Biochemist: The target is cell division protein ZapA from the Bacteroidota/Chlorobiota group, possibly a single domain of it: MESNQNIKLTIAGRPYRMAVSREEEETVRKASEVLNKTIIEYSNSFEYKDSQDLFAMIALQSVANSIRLEDEKSYKDKELESKLLGIDTLLVSHIEKI

The starting nanobody, numbered sequentially rather than by an antibody scheme, is: QLQLQESGPGLVKPSETLSLTCTVSGGSVTAHGYAWGWIRQPPGKGLEWIGHIVYKFGPAYNPSLENRVTISVDTSKNQFSLKLSSVTAADTAVYYCARGDAGSPLIDPENFDYRGQGTLVTVSS

Structure prediction before any mutation:
């Protein structure tokens, strides 16, 4: 029940209140800072009609980055599993030769 | 240098609409990353945040006032404005226009980095 913190964030001038876990609070606060900076960067770089257009561009980039990072993690996990299997095999063969 | 100047009537009758304009010079109301706000100080009391507006992102208002407040931008005149409807004597205050960082918690009026000189608005019959 009381594991979450209620925090206040400001994004493009609008205040938000949300519950986040204590483990996530630092990350969420940093994300809001990065988002406000990204809003300025995109505003300077792209033509957009309104905030909905701008947020759609930012959201698309963020989701695409998340997908890429997920794919990278899956590849590294499979590579680690393969390396661990190889080490286990080597250890078993070494013990048998003793 | 950025300058903010409030203008509007100093006397407003009860139940009418208080209307103020802030003229911005040395900067633009359309500049990215800034919020353009209104704060007030009733006699003998602290500063109270009324609301602010971020160009193309829209306004945010003090919940206690939001049913009576409209903040808008006039880009052609480089101005932003406050309308506060249905005023009472409790709305008598010095009104300031201000600028702040749009990522800052501007519900705390001290987080605005520039402020006009203020204009006294008295609500009286």
């Amino acid at each position: 029940m009381e594991s979450n913190q209620n925090i206040k964030l400001t994004i493009a001038g609008r205040p938000y209140r949300m519950a986040v876990s204590r483990e996530e609070e630092e990350t969420v606060r940093k994300a809001s800072e990065v988002l406000n900076k990204t809003i300025i960067e995109y505003s300077n770089s792209f033509e957009y009609k309104d905030s909905q257009d701008l947020f759609a561009m930012i959201a698309l980039q963020s989701v695409a980055n998340s997908i890429r990072l997920e794919d990278e993690k899956s590849y590294k996990d499979k590579e680690l599993e393969s390396k661990l299997l190889g080490i286990d095999t080597l250890l078993v063969s070494h013990i048998e030769k003793i | 240098q950025l300058q903010l100047q409030e203008s509007g009537p100093g006397l407003v009758k009860p139940s009418e609409t208080l209307s103020l304009t802030c003229t911005v010079s040395g900067g633009s109301v359309t500049a990215h990353g800034y919020a353009w706000g209104w704060i007030r100080q009733p006699p003998g009391k602290g500063l109270e945040w009324i609301g602010h507006i971020v160009y193309k992102f829209g306004p945010a208002y003090n919940p206690s006032l939001e049913n009576r407040v409209t903040i808008s931008v006039d880009t052609s005149k480089n101005q932003f404005s406050l309308k506060l409807s249905s005023v009472t004597a409790a709305d008598t205050a010095v009104y300031y226009c201000a600028r702040g960082d749009a990522g800052s918690p501007l519900i705390d009026p001290e987080n605005f980095d520039y402020r006009g000189q203020g204009t006294l608005v008295t609500v009286s019959s």

Structural biologist: All the structures and binding effects we discuss are computed, and none is measured.

Biochemist: Does F57D/P105Q sacrifice binding strength?

Structural biologist: Yes, predicted strength falls. In the starting binder, Phe57 in CDR2 nestles against the target's Ala12, Ile39, Ser51, Leu54 and Phe55, while Pro105 in CDR3 grazes target Thr10. The variant cannot be placed reliably. A carboxylate probably suits that largely hydrophobic patch poorly, but either substitution could be responsible.

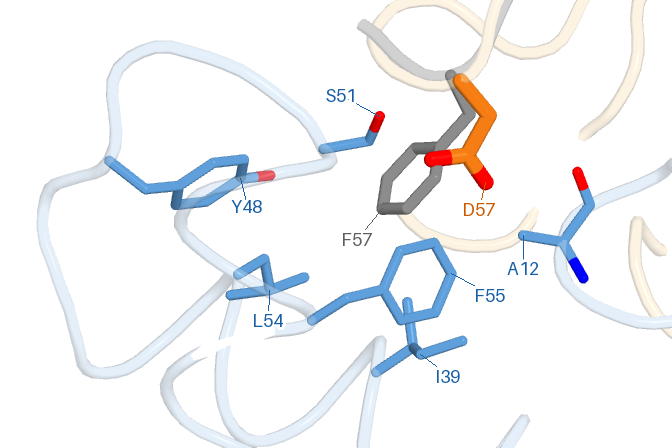
F57D overlaid on the earlier pose, with the old side chain gray, the new one orange and target residues, including Ile39, Leu54 and Phe55, blue. In every panel, a dashed line is a polar contact in that particular model; a bond that most other predictions lack is treated as absent in the text.

Biochemist: How does P105T compare with the incumbent, our best design so far?

Structural biologist: It probably underperforms, so the starting design stays. Binder Pro105 only brushes target Thr10, and threonine yields no dependable pose. So faint a contact explains little, though proline's ring may help shape CDR3.

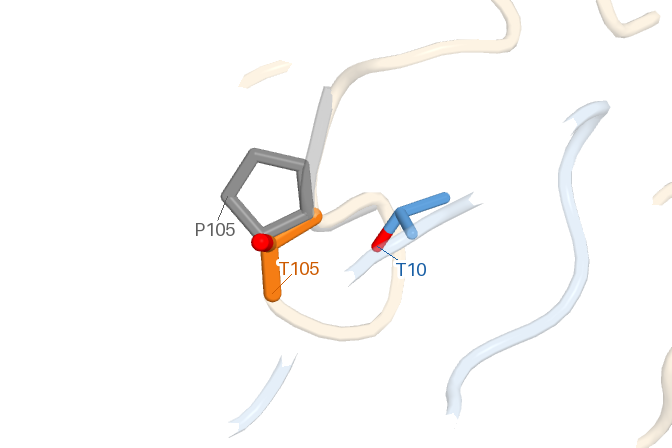
P105T beside target Thr10.

Biochemist: Would K56A be a stronger or a weaker candidate?

Structural biologist: Weaker, the prediction suggests. Lys56 in CDR2 lies against target Tyr48, hydrogen-bonds to its backbone and shares a main-chain hydrogen bond with target Ser51. With alanine, the binding mode is uncertain. A methyl group presumably cannot replace lysine's long, amine-tipped chain.

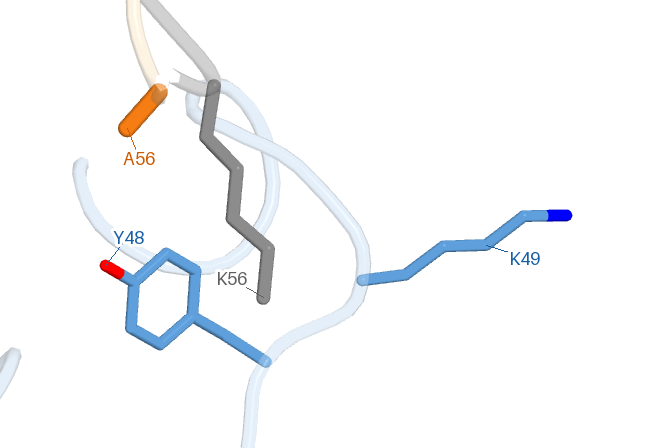
K56A overlaid on the earlier pose, with target Tyr48 and Lys49.

Biochemist: I'm tempted to drop A102I from the panel. Would I miss a better binder?

Structural biologist: Yes, keep it; it is predicted to bind better and becomes the incumbent. Like alanine, Ile102 in CDR3 rests on target Ala12 and makes a main-chain hydrogen bond with target Gly13. The unchanged partners don't explain the gain, although a larger hydrophobic side chain may fill the space more fully.

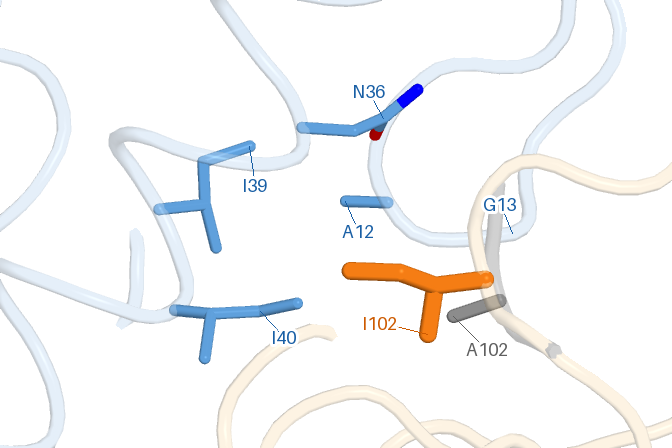
A102I among target Ala12, Gly13, Asn36, Ile39 and Ile40.

Biochemist: Does H52L cost binding strength?

Structural biologist: Yes, the computed loss is large. His52 in CDR2 hydrogen-bonds to the backbone of target Gly13, in a loop. Leucine's side chain cannot make that bond, which may be why no convincing complex emerges.

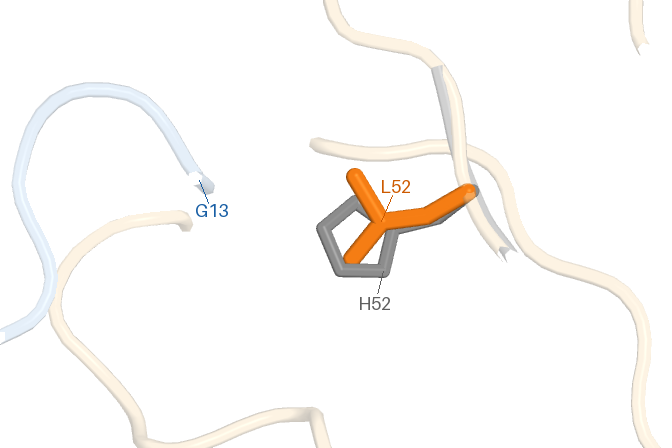
H52L overlaid on the earlier pose, near target Gly13.

Biochemist: Evaluate V54H against the incumbent.

Structural biologist: It is expected to underperform badly. Val54 in CDR2 lightly touches the target's Ala12 and Gly13, and the histidine variant has no trustworthy placement. A bigger, more polar ring may be hard to accommodate beside that loop.

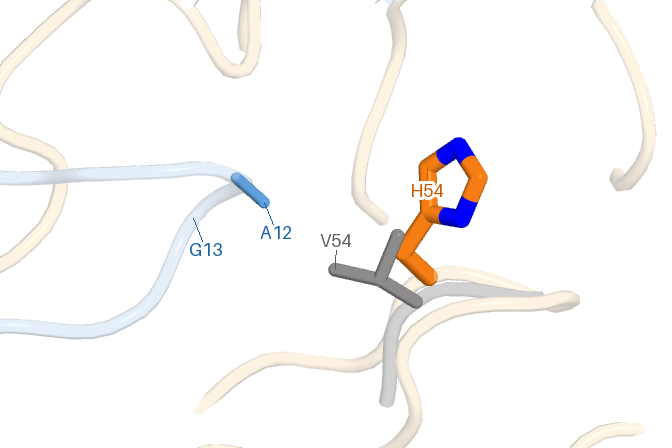
V54H beside target Ala12 and Gly13.

Biochemist: Would I107E make a stronger or a weaker candidate?

Structural biologist: Stronger, by prediction, and it joins A102I in the incumbent. Ile107 in CDR3 has no consistent partner, whereas Glu107 forms a salt bridge with target Lys8 and leans on target Pro15. The gain plausibly comes from giving an idle position a charge that complements the target's strand.

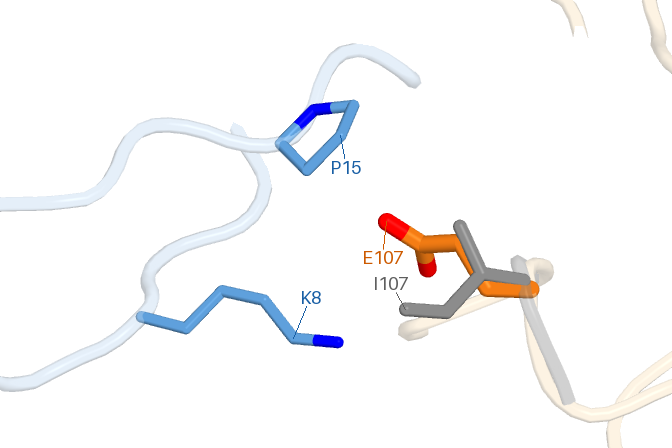
I107E with target Lys8 and Pro15.

Biochemist: If I drop G33R/V54Y, am I missing a better binder?

Structural biologist: No, drop it; modelled binding declines. Gly33 in CDR1 skims target Ile40, and arginine packs against it. Binder Tyr54 rests on target Ala12 and Ile39, replacing valine's light touch on the loop, and binder Ile102 also reaches target Ile40. These added contacts don't account for the decline.

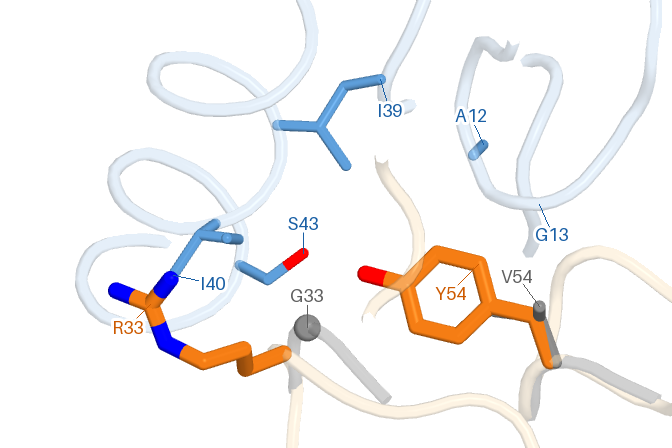
G33R/V54Y near target Ala12, Gly13, Ile39, Ile40 and Ser43.

Biochemist: Does H32S/G33F sacrifice strength?

Structural biologist: Yes, predicted strength drops sharply. In the incumbent, His32 in CDR1 lies against Ser43 and Asn44 on a target helix and hydrogen-bonds to the Ser43 backbone, while binder Gly33 just reaches target Ile40. The variant gives no reliable pose. Losing histidine's contacts or crowding the glycine site could each matter.

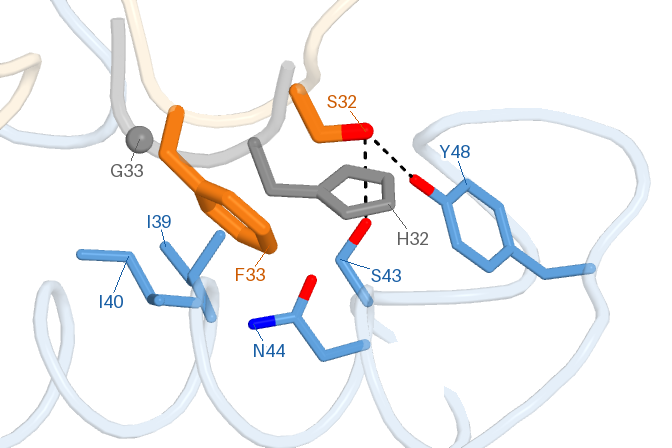
H32S/G33F facing target Ile39, Ile40, Ser43, Asn44 and Tyr48.

Biochemist: How does V54Y alone compare with the incumbent?

Structural biologist: It probably falls far short. Valine's glancing contact with target Ala12 and Gly13 gives way to an uncertain binding mode. Both histidine and tyrosine fare poorly, suggesting that binder position 54 prefers something compact. The decline is milder with G33R present, so arginine may partly compensate.

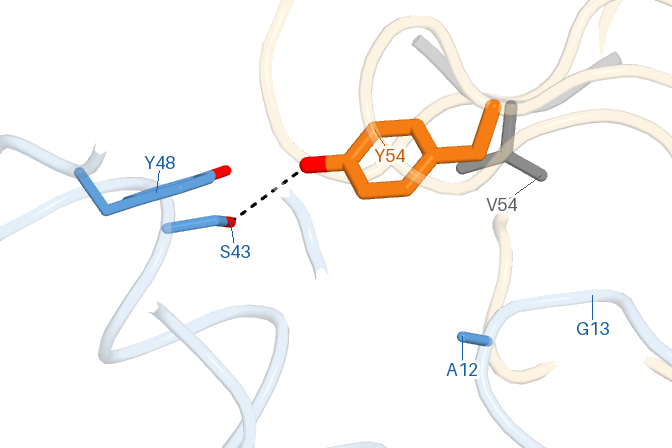
V54Y with target Ala12, Gly13, Ser43 and Tyr48.

Biochemist: Would A31S/H32G be stronger or weaker?

Structural biologist: Neither; it is predicted to be about equivalent, and the incumbent stays. Binder position 31 has no lasting contact either way. Gly32 gives up histidine's hydrogen bond and merely brushes target Ile40, Ser43 and Asn44. Meanwhile, binder Lys56 gains packing with target Lys49, and binder Ile102 with target Ile39, perhaps offsetting that loss.

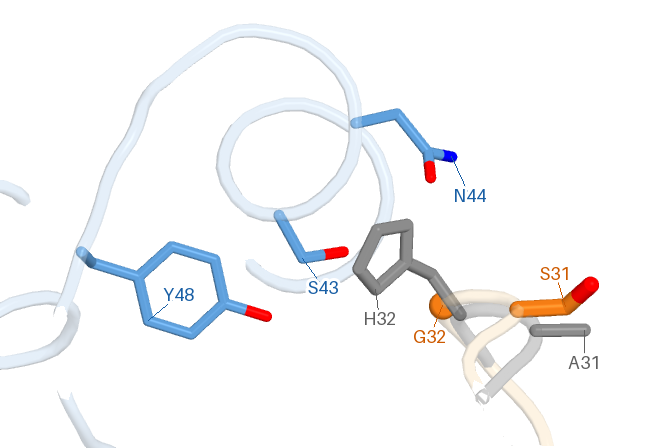
A31S/H32G near target Ser43, Asn44 and Tyr48.

Biochemist: Would leaving out F57S/I102V mean missing a better binder?

Structural biologist: No, leave it out; computed binding declines steeply. Binder Phe57 covers the target's hydrophobic patch and binder Ile102 sits against the Ala12–Gly13 target loop, but their replacements cannot be positioned with confidence. Both substitutions remove nonpolar surface, a plausible cost that I can't divide between them.

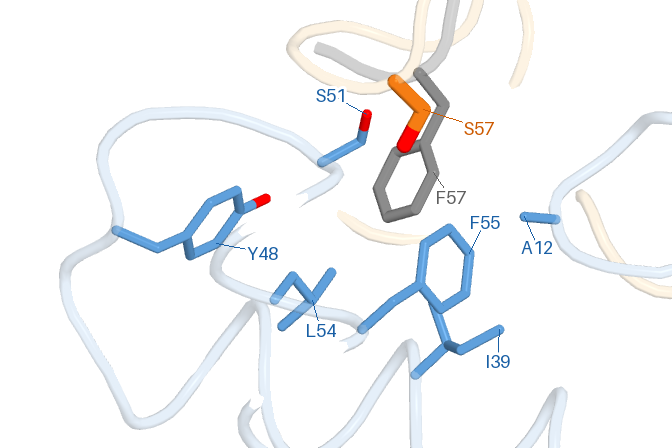
F57S with target Ala12, Ile39, Tyr48, Ser51, Leu54 and Phe55.

Biochemist: Does G33M give up binding strength?

Structural biologist: Yes, in the prediction it does. Binder Met33 presses on target Ile40, which glycine hardly reaches, and so does binder Ile102. Binder His32 gains a hydrogen bond to target Tyr48 but loses its packing with target Asn44. Bulk at position 33 may shift CDR1 unfavorably, which would also fit the arginine and phenylalanine variants, though each carries a second substitution.

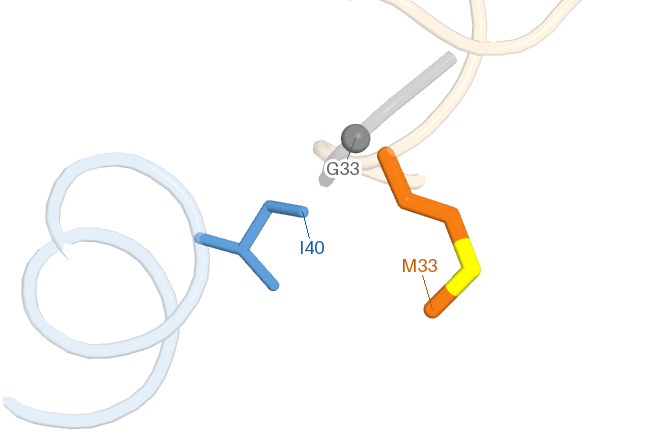
G33M beside target Ile40.

Biochemist: Evaluate H32A/P105D against the incumbent.

Structural biologist: It probably outperforms it, and both substitutions are carried forward. Binder Ala32 trades histidine's contacts with target Ser43 and Asn44 for packing against target Ile40. Binder Asp105 forms a salt bridge with target Lys8, where proline only grazes target Thr10.

Elsewhere in CDR3, Ile102 meets target Ile39, Ser104 gains a backbone hydrogen bond to target Thr10, and Glu107 adds a salt bridge with target Arg17. A better charge match could explain the contrast with neutral threonine and glutamine at binder position 105, but neither substitution can take the credit alone.

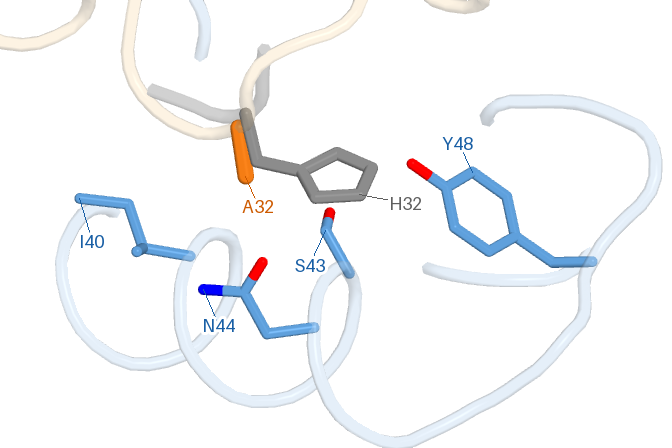
H32A with target Ile40, Ser43, Asn44 and Tyr48.

Biochemist: Is K56G a stronger or a weaker candidate?

Structural biologist: Weaker, as modelled. Binder Gly56 makes only faint contact with target Asp50 and Ser51, losing lysine's hold on target Tyr48 and the main-chain bond to Ser51. Together with the alanine result, this suggests that lysine's reach helps secure CDR2.

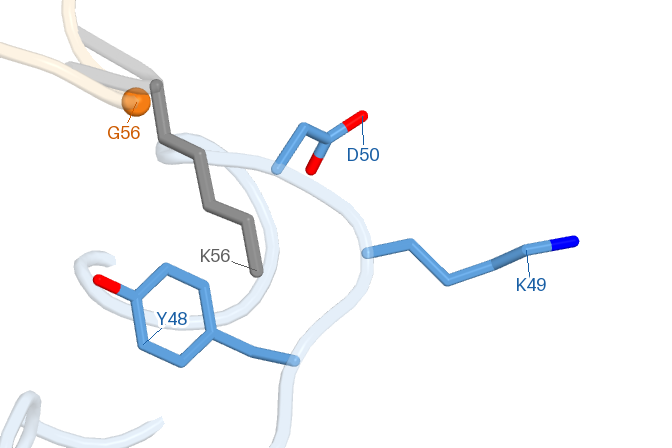
K56G near target Tyr48, Lys49 and Asp50.

Biochemist: Suppose I drop F57A. Do I miss a better binder?

Structural biologist: No, predicted binding declines. Binder Ala57 just skims target Arg14 and Ser51, giving up phenylalanine's broad hydrophobic contact. Binder Asp105 gains packing against target Lys8, apparently too little to compensate. This single substitution supports the inference that the ring's loss also hurts the aspartate and serine variants.

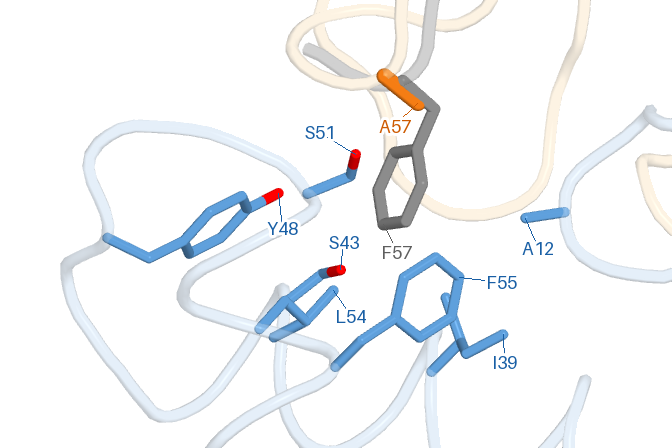
F57A among target residues including Ala12, Ile39, Ser51, Leu54 and Phe55.

Biochemist: Does S104D sacrifice binding strength?

Structural biologist: No, predicted strength is roughly preserved, and the incumbent keeps serine. Either residue at this CDR3 position makes a backbone hydrogen bond to target Thr10. The added carboxylate finds no salt-bridge partner, so extra negative charge seems to help only where it is suitably placed.

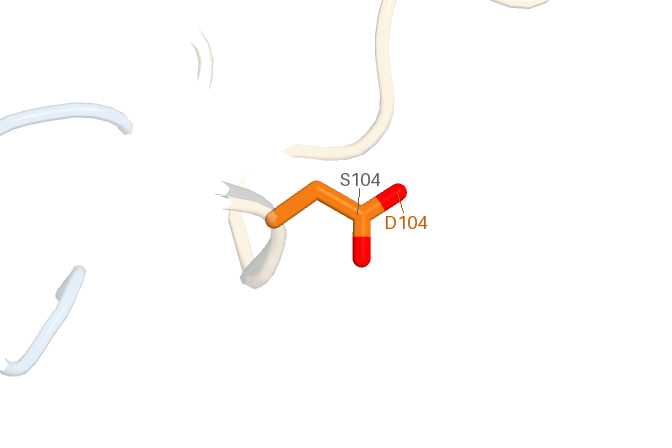
S104D, with no target residue close enough to be drawn.

Biochemist: Which design comes out best overall?

Structural biologist: The one carrying H32A/A102I/P105D/I107E. It is predicted to bind far better than the starting design, with moderate confidence in its modelled interface. Its sequence is: QLQLQESGPGLVKPSETLSLTCTVSGGSVTAAGYAWGWIRQPPGKGLEWIGHIVYKFGPAYNPSLENRVTISVDTSKNQFSLKLSSVTAADTAVYYCARGDIGSDLEDPENFDYRGQGTLVTVSS

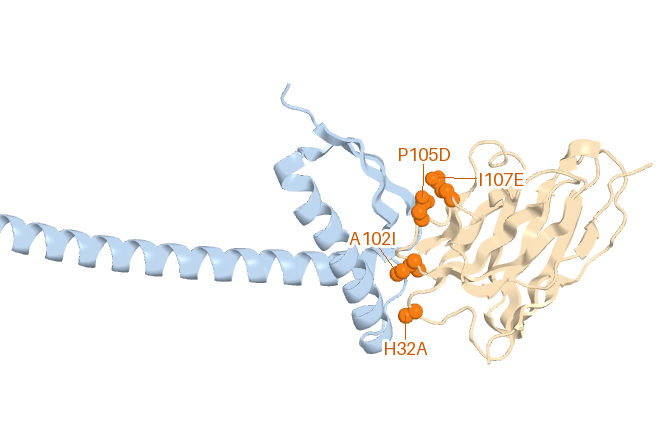
The whole final complex, with the target pale blue, the binder pale orange and side chains that differ from the start as orange spheres.

Biochemist: So what does this target want from a binder?

Structural biologist: In CDR2, the predictions favor a large hydrophobic ring, Phe57, over the target's Ala12, Ile39, Leu54 and Phe55. They also favor side chains that can hydrogen-bond to backbone in the target's loops: binder His52 to Gly13, and the long binder Lys56 to Tyr48.

In CDR3, they favor hydrophobic Ile102, which ends up against target Ala12, Asn36 and Ile39, and acidic residues facing the target's basic strands. Binder Glu107 pairs with target Lys8 and Arg17, and binder Asp105 with the same lysine, although aspartate's benefit is seen only alongside the small CDR1 residue Ala32, which rests on target Ile40. Binder position 104 keeps its backbone bond with either serine or aspartate.

They disfavor shrinking the binder's Lys56 or Phe57, replacing His52 with leucine, and adding bulk at Gly33 or Val54, where even variants that make extra contacts are expected to bind less well.